The target is a bacterial 4Fe-4S dicluster domain-containing protein, a member of a family that binds iron-sulfur clusters. Its site combines short helices, a strand and loops, and the binder is an 87-residue helical miniprotein.

Target sequence: MAAFKERPTDLQNHDYPKITIFSDWCKRCGICVAFCPKKVLAMDQDRKVYVQSRENCIACHMCELRCPDFAINVEEGRTISATGEKGA

Starting binder: SEIEEQAEEIVRIASSMYREVKSSSSEKERMRIERKHRRKFRRRLLILQKEYGYSISALRKIMYLYYAAYINSSETLMERVLSILQN

Structure prediction before any mutation:
């Protein structure tokens, strides 16, 4: 019954950007969803924003920079082979 | 006072962002500057909410002033931020 491939959550936590949405501040304008070039973000029936495909995120920060409520943050992912410093 | 100190920091972050962006010569640098200042501003908003108990309504008024910083003097912004935080 269960799939035997690698679990996405473990790989995603190491390789993919981390997207945090502070929904208490969000006014549900949809700007971040409309401008995400990789359709990483979506809105549910109540217009609440959620992450639907984190693995597609390219860390362009467009959603973070355009949010009028300061309600979204994007942290760069780590590369498996990288030894360099992460940006602040 | 502690409230005045919070207001001063909010105004400093908002005013300096537009000044630094205006003096930058590339889109990549402008995006880096904006991201840095927005993170600082968000941390300030979190402090106001979590440590000082301000409502989301008050926070949204302060968020608006961030975008108004390019057309308002620091003195005007300070007066407006204090008005929000002291009421």
């Amino acid at each position: 019954m269960a799939a035997f491939k690698e679990r996405p959550t473990d790989l995603q936590n190491h390789d993919y950007p981390k997207i945090t949405i502070f929904s208490d501040w969000c006014k549900r304008c949809g700007i971040c969803v409309a401008f995400c070039p990789k359709k990483v973000l979506a809105m549910d029936q109540d217009r609440k924003v959620y992450v639907q495909s984190r693995e597609n995120c390219i860390a362009c920060h467009m959603c973070e920079l355009r949010c009028p409520d300061f309600a979204i943050n994007v942290e760069e992912g780590r590369t498996i082979s990288a030894t360099g410093e992460k940006g602040a | 006072s502690e409230i005045e100190e919070q207001a001063e920091e909010i105004v400093r972050i908002a005013s300096s962002m537009y000044r630094e962006v205006k003096s930058s010569s590339s889109e990549k640098e402008r995006m880096r500057i904006e991201r840095k200042h927005r993170r600082k501003f968000r941390r300030r908003l979190l402090i106001l909410q979590k440590e000082y108990g301000y409502s989301i309504s008050a926070l949204r008024k302060i968020m608006y002033l961030y975008y108004a910083a390019y057309i308002n003097s620091s003195e005007t912004l300070m007066e407006r931020v204090l008005s929000i935080l002291q009421n």

The binder's second and third helices meet the target around Trp25 and Phe70, reaching across to target His61, Glu64 and Leu65. All structures and binding effects here are computed estimates, untested by experiment. Each variant edits the current lead, initially the starting binder.

## Variant 1

V21T changes a first-helix residue with no steady target contact. R35L replaces a second-helix arginine that hydrogen-bonds to target His61 and touches Leu65. Is the pair predicted to harm binding?

Result: No, it is advantageous, and both edits enter the lead. Leu35 loses the hydrogen bond but rests against target His61, Glu64 and Leu65. This patch may suit a nonpolar side chain, although Thr21 could contribute.

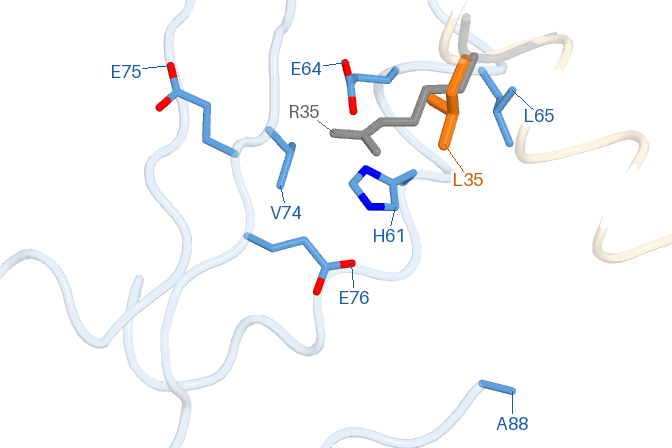
R35L near target His61, Glu64 and Leu65, with the old side chain gray, the new one orange and target residues blue. In every panel, a dashed line is a polar contact in that particular model; the text goes by what most predictions agree on, which may be fewer bonds.

## Variant 2

L35V shortens that leucine. R42W replaces a second-helix arginine that salt-bridges target Glu64 and hydrogen-bonds to Asn73 and the Ile72 backbone. L45M alters a nearby contact with target Trp25 and Phe70. Is this a stronger predicted binder?

Result: No, a weaker one. Trp42 makes none of those polar bonds, Val35 loses target Glu64, and Met45 loses target Phe70. Any of these losses could matter.

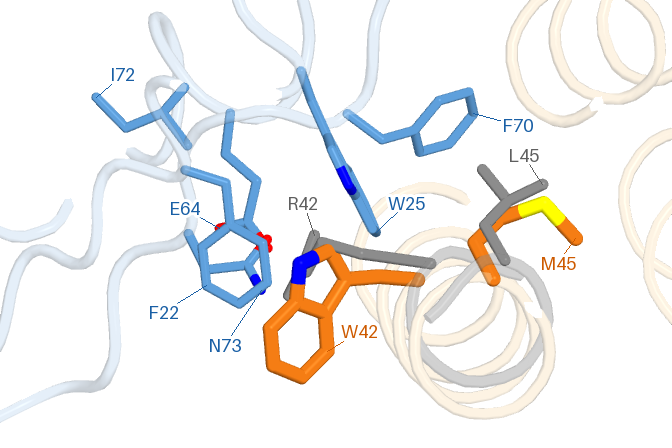
R42W and L45M near target Trp25, Glu64, Phe70 and Asn73.

## Variant 3

L59F and Y66M change third-helix residues touching target Trp25 and Phe70, respectively. Does the modeled variant bind more or less avidly than the current lead?

Result: Far less avidly. Phe59 still meets target Trp25, but Met66 and binder Tyr67 both lose target Phe70. A ring at 66 may help hold that contact together.

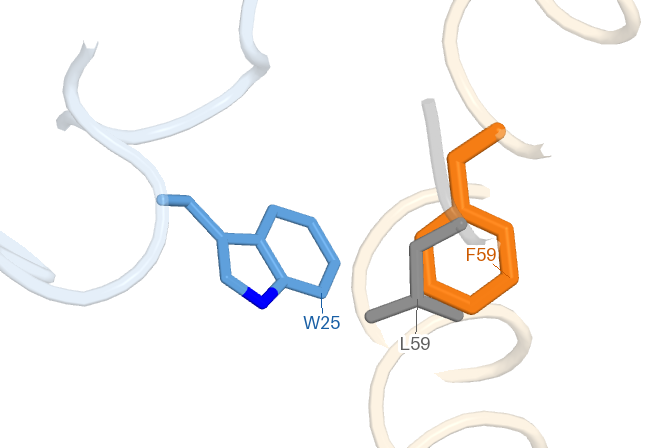
L59F beside target Trp25.

## Variant 4

L45S and L59R replace leucines lying against target Trp25, while Y66F removes a hydroxyl near target Phe70. Would a colleague be right to expect poorer binding?

Result: Yes, predicted binding is far poorer, with no reliable docked arrangement. Putting polar and charged groups where leucines covered the tryptophan is a plausible cause.

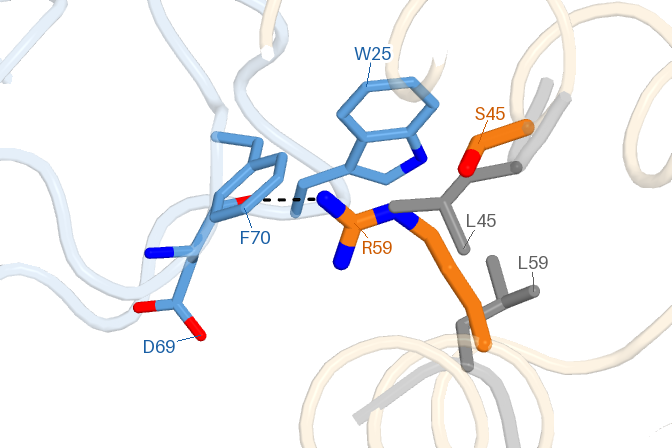
L59R and L45S near target Trp25, Asp69 and Phe70.

## Variant 5

R42N shortens the arginine linked to target Glu64, Ile72 and Asn73. Q49F replaces a second-helix glutamine hydrogen-bonded to target Trp25. Does the modeled complex tighten or loosen?

Result: It loosens. Asn42 touches only target Phe70, while Phe49 meets target Phe22 and Trp25. Those ring contacts, and a new backbone bond from binder Tyr67, apparently cannot offset the lost polar bonds.

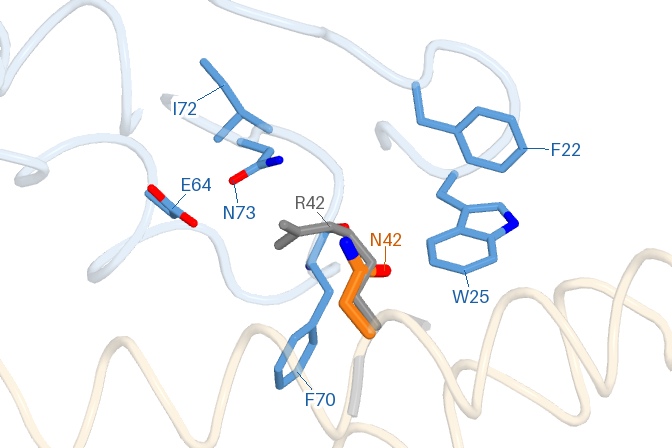
R42N near target Glu64, Phe70, Ile72 and Asn73.

## Variant 6

R39K changes a second-helix arginine that pairs with target Glu64 and bonds to the Val74 backbone. L45D puts an acid beside target Trp25 and Phe70. Do we lose predicted affinity?

Result: Yes, it falls sharply, and the binder finds no dependable placement. Burying a charge against aromatic rings is probably costly, though Lys39 may share the blame.

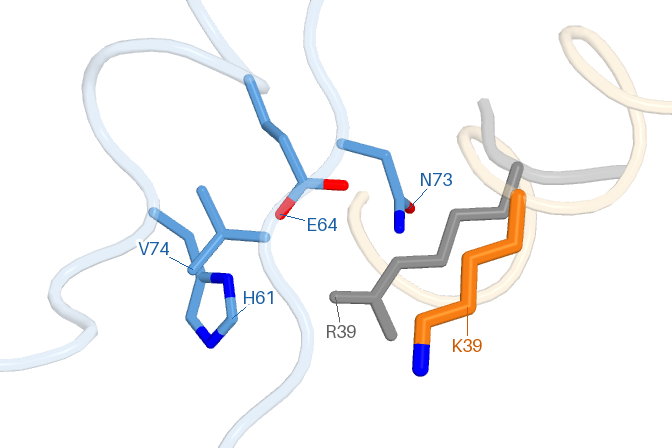
R39K, overlaid on the earlier pose, near target Glu64 and Val74.

## Variant 7

L35E adds an acid facing target His61, Glu64 and Leu65. F41W enlarges a second-helix ring touching target Phe70. Are these edits deleterious in the model?

Result: Yes, strongly. Glu35 no longer touches target Glu64, perhaps through charge repulsion. Trp41 keeps target Phe70, but binder Leu59 loses target Trp25, hinting at disturbed packing.

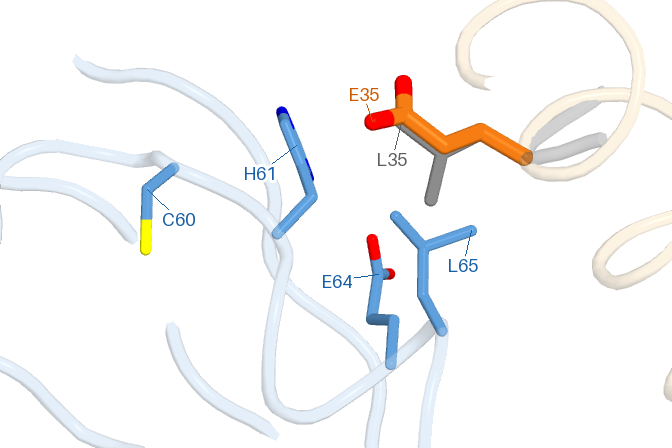
L35E near target His61, Glu64 and Leu65.

## Variant 8

L45D again replaces the leucine against target Trp25 and Phe70. M63V shortens a third-helix methionine spanning target Trp25, Asp69 and Phe70. Is the variant predicted to bind more strongly?

Result: No, far more weakly, and its position on the target is uncertain. Aspartate is again suspect, and valine may lack methionine's reach.

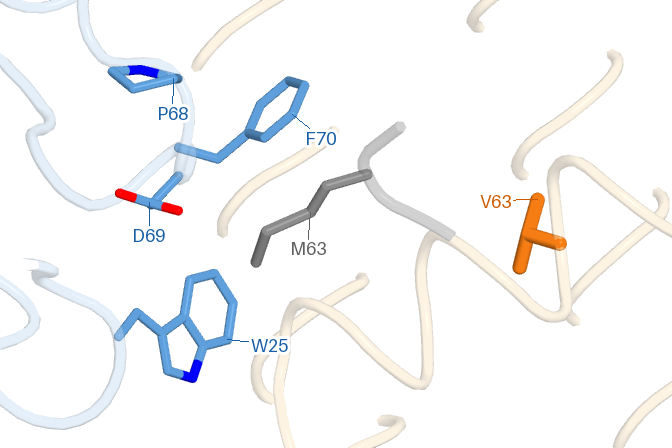
M63V, overlaid on the earlier pose, near target Trp25, Asp69 and Phe70.

## Variant 9

R38M replaces a second-helix arginine bonded to the backbone of target Glu64 and Cys67. M63L branches the side chain between target Trp25 and Phe70. Should we expect more or less avid binding?

Result: Much less avid, with no convincing modeled complex. Met38 cannot make those bonds, and Leu63 may fit poorly where a flexible chain lay. The two effects cannot be separated.

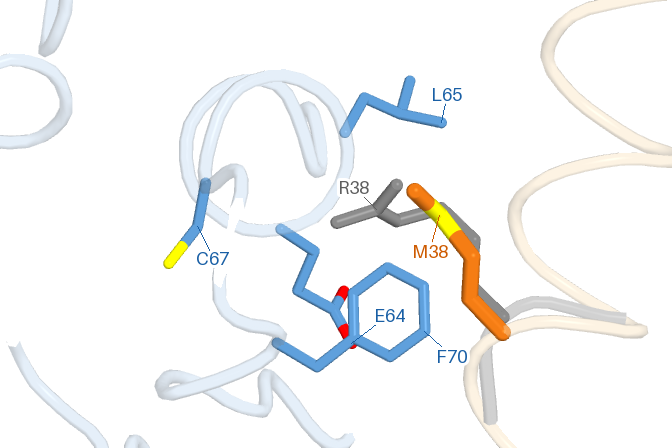
R38M near target Glu64, Leu65, Cys67 and Phe70.

## Variant 10

R38K keeps a positive charge by the backbone of target Glu64 and Cys67. I71K changes a third-helix residue with no steady target contact. Is it true that predicted binding suffers?

Result: No, it strengthens, and both edits are carried forward. Lys38 keeps the backbone bonds and adds another to target Leu65, so its amine may suit these carbonyls. Lys71 stays off the interface but could help indirectly.

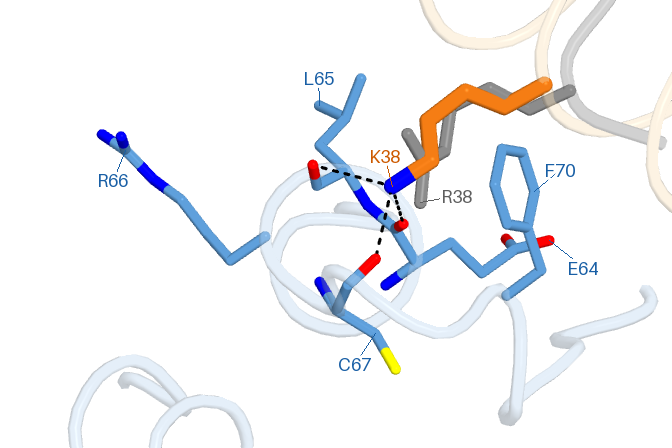
R38K near target Glu64, Leu65, Cys67 and Phe70.

## Variant 11

R39Q and R42E replace the arginines salt-bridged to target Glu64. In the model, do they tighten or loosen the complex?

Result: They loosen it greatly, leaving no trustworthy binding arrangement. The likely reason is that the target's acid loses its positive partners and faces a negative charge instead.

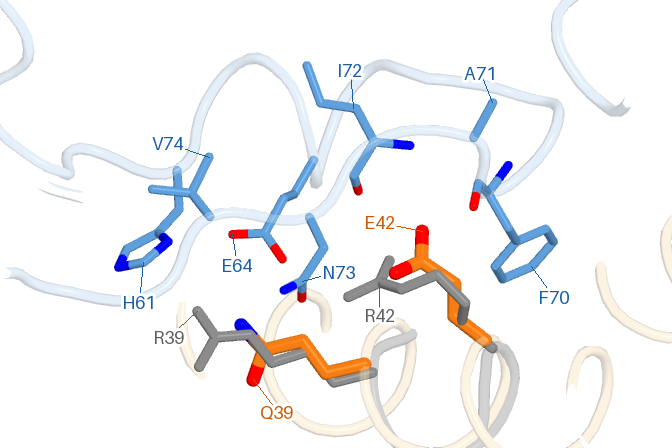
R42E and R39Q, overlaid on the earlier pose, near target Glu64, Asn73 and Val74.

## Variant 12

R42E reverses the same charge near target Glu64, now with Y67H, which changes a third-helix ring against target Pro68 and Phe70. Is affinity expected to drop?

Result: Yes, it drops. Glu42 still bonds to target Asn73 but loses Glu64 and Ile72, while His67 bonds to the target's Pro68 backbone. Retaining binder Arg39 may explain why this loss is milder than in variant 11.

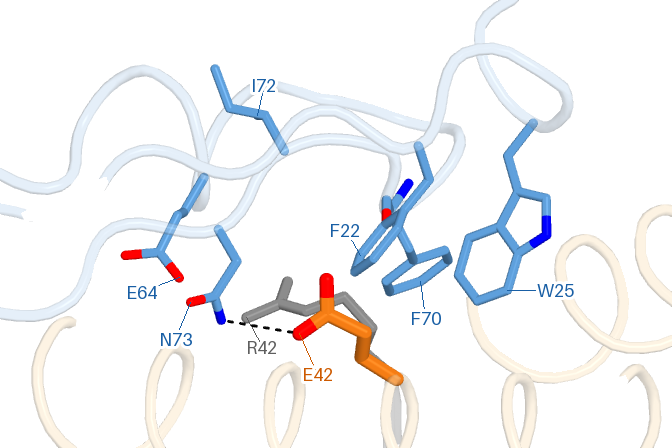
R42E near target Phe22, Trp25, Glu64 and Asn73.

## Variant 13

L35R and K38R restore the original arginines, replacing the leucine against target Leu65 and the lysine bonded to its backbone. Is that predicted to be deleterious?

Result: Yes. Arg35 bonds to target His61 and gains a salt bridge with Glu76, but leaves Leu65; Arg38 loses the bond to that residue's backbone. A close fit here may be worth more than an added charge pair.

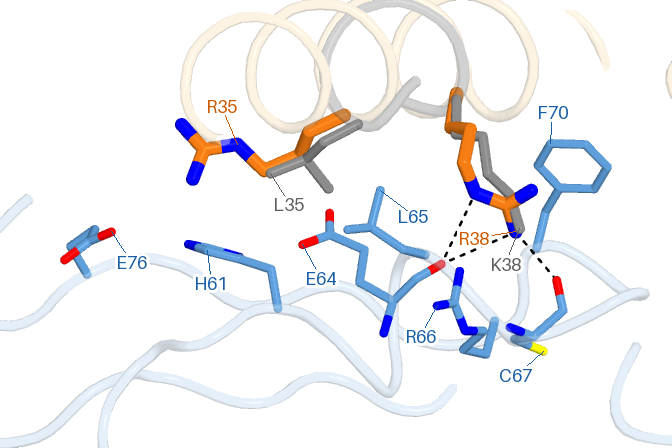
K38R and L35R near target His61, Leu65, Cys67 and Glu76.

## Variant 14

K38S shortens the lysine bonded to target backbone carbonyls. R60K changes a third-helix arginine that bonds to the target's Trp25 backbone and pairs with Asp69, close to positively charged Lys27. Is this a stronger binder in the model?

Result: No, it binds about as well, and the lead stays unchanged. Lys60 preserves the hydrogen bond and salt bridge, while Ser38 only touches target Phe70. Either the backbone bonds at 38 are dispensable or Lys60 compensates.

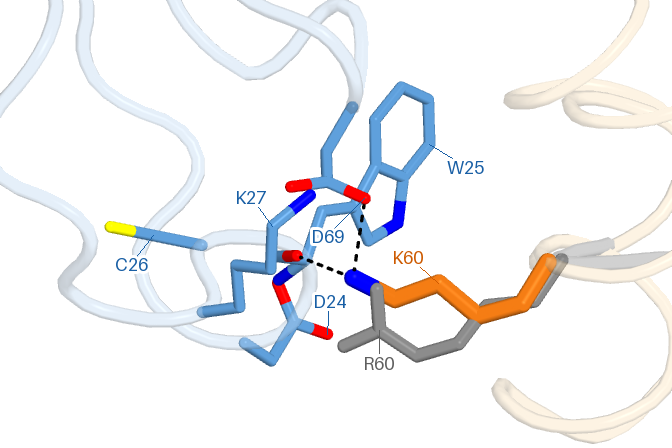
R60K near target Trp25, Lys27 and Asp69.

## Variant 15

E34K reverses a second-helix charge that grazes target Leu65. R60L replaces the arginine linked to target Trp25 and Asp69. Is predicted binding more or less avid?

Result: Far less avid. Lys34 remains peripheral, and Leu60 touches only target Lys27. Losing the hydrogen bond and salt bridge is the likelier cause, as variant 14 kept both.

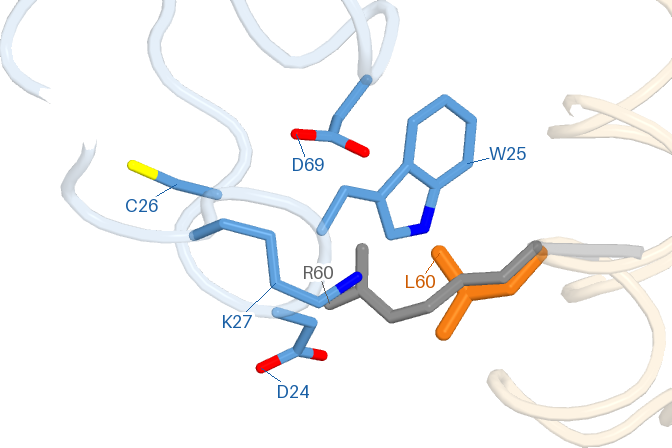
R60L near target Trp25, Lys27 and Asp69.

## Variant 16

L35Q makes the contact with target His61, Glu64 and Leu65 polar. Y66E swaps the ring against target Phe70 for an acid. A colleague expects poorer binding; does the model agree?

Result: Yes, emphatically, and no well-defined complex emerges. Both edits probably take useful nonpolar surface away from the interface.

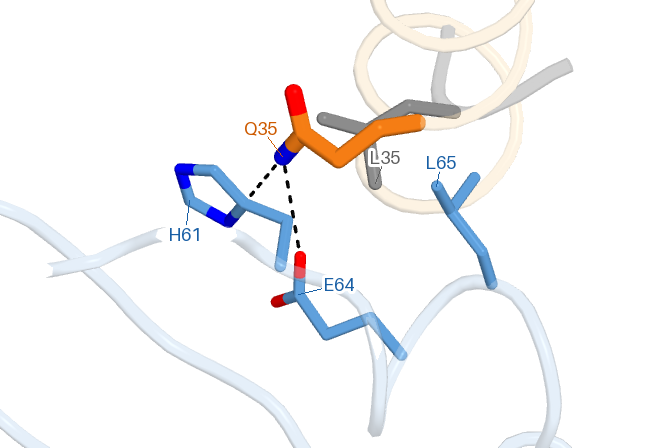
L35Q near target His61, Glu64 and Leu65.

## Variant 17

Y66F and Y67R replace the tyrosines against target Phe70, the latter also touching Pro68. S74P changes a binder loop residue without steady target contact. Does the computed complex tighten or loosen?

Result: It tightens, and all three edits join the lead. Phe66 keeps target Phe70, and Arg67 retains the old contacts while bonding to the target's Pro68 backbone. That bond, or loop stiffening by Pro74, may help, even though binder Lys38 loses its bonds to target Glu64 and Cys67.

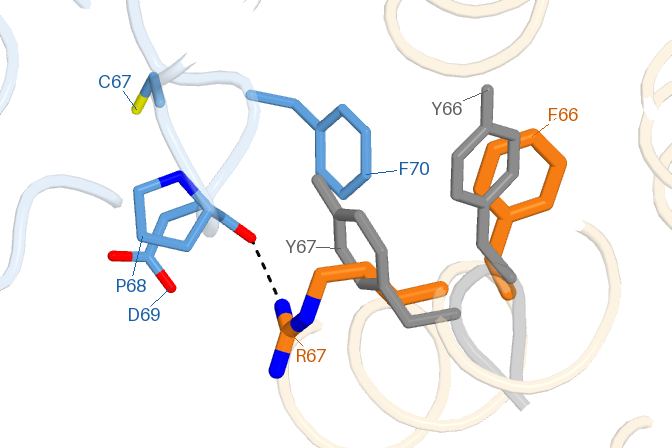
Y67R and Y66F near target Pro68 and Phe70.

## Variant 18

F41L removes a ring touching target Phe70, and R67Y replaces the arginine bonded to target Pro68. Do we lose affinity in the prediction?

Result: Yes, a great deal. Leu41 still touches target Phe70, but Tyr67 has no steady contact. Binder Leu45 loses target Phe70 and binder Ile56 loses target Trp25. Since earlier leads tolerated Tyr67, the smaller Leu41 may be unsettling the wider interface.

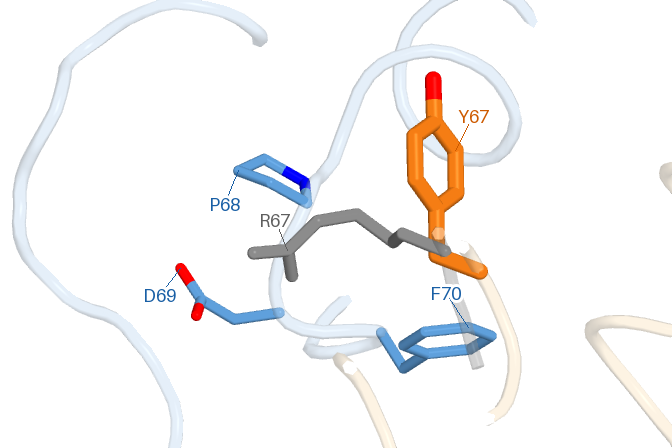
R67Y near target Pro68, Asp69 and Phe70.

## What the target wants

The best design is variant 17, carrying V21T, R35L, R38K, Y66F, Y67R, I71K and S74P. Its modeled interface is confident, and it is predicted to bind far better than the start.

Final binder: SEIEEQAEEIVRIASSMYRETKSSSSEKERMRIELKHKRKFRRRLLILQKEYGYSISALRKIMYLFRAAYKNSPETLMERVLSILQN

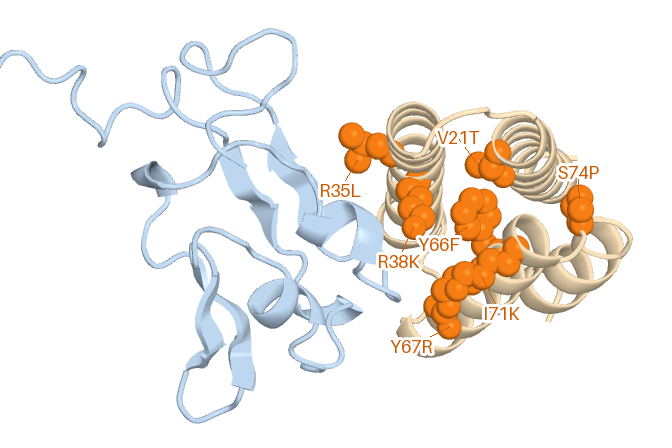
The final complex, with the target pale blue, the binder pale orange and changed side chains as orange spheres.

Because edits came in groups, preferences at single positions are inferences. The predictions favor nonpolar cover for target Trp25 and Phe70, supplied by binder Phe41, Leu45, Leu46, Ile56, Leu59, Met63 and an aromatic ring at 66. They also favor binder Leu35 against target His61 and Leu65.

Around this core, they favor long, positive binder side chains: Arg39 and Arg42 for target Glu64 and the nearby backbone, arginine or lysine at 60 for target Asp69 and the Trp25 backbone, and Arg67 for the target's Pro68 backbone. Binder Gln49 adds a hydrogen bond to target Trp25, while position 38 suits lysine but appears more forgiving.

The models argue against acids at binder positions 35, 42, 45 and 66, polar replacements for the interface leucines, branched substitutes for Met63, and trading the polar bonds at 42 or 60 for hydrophobic bulk.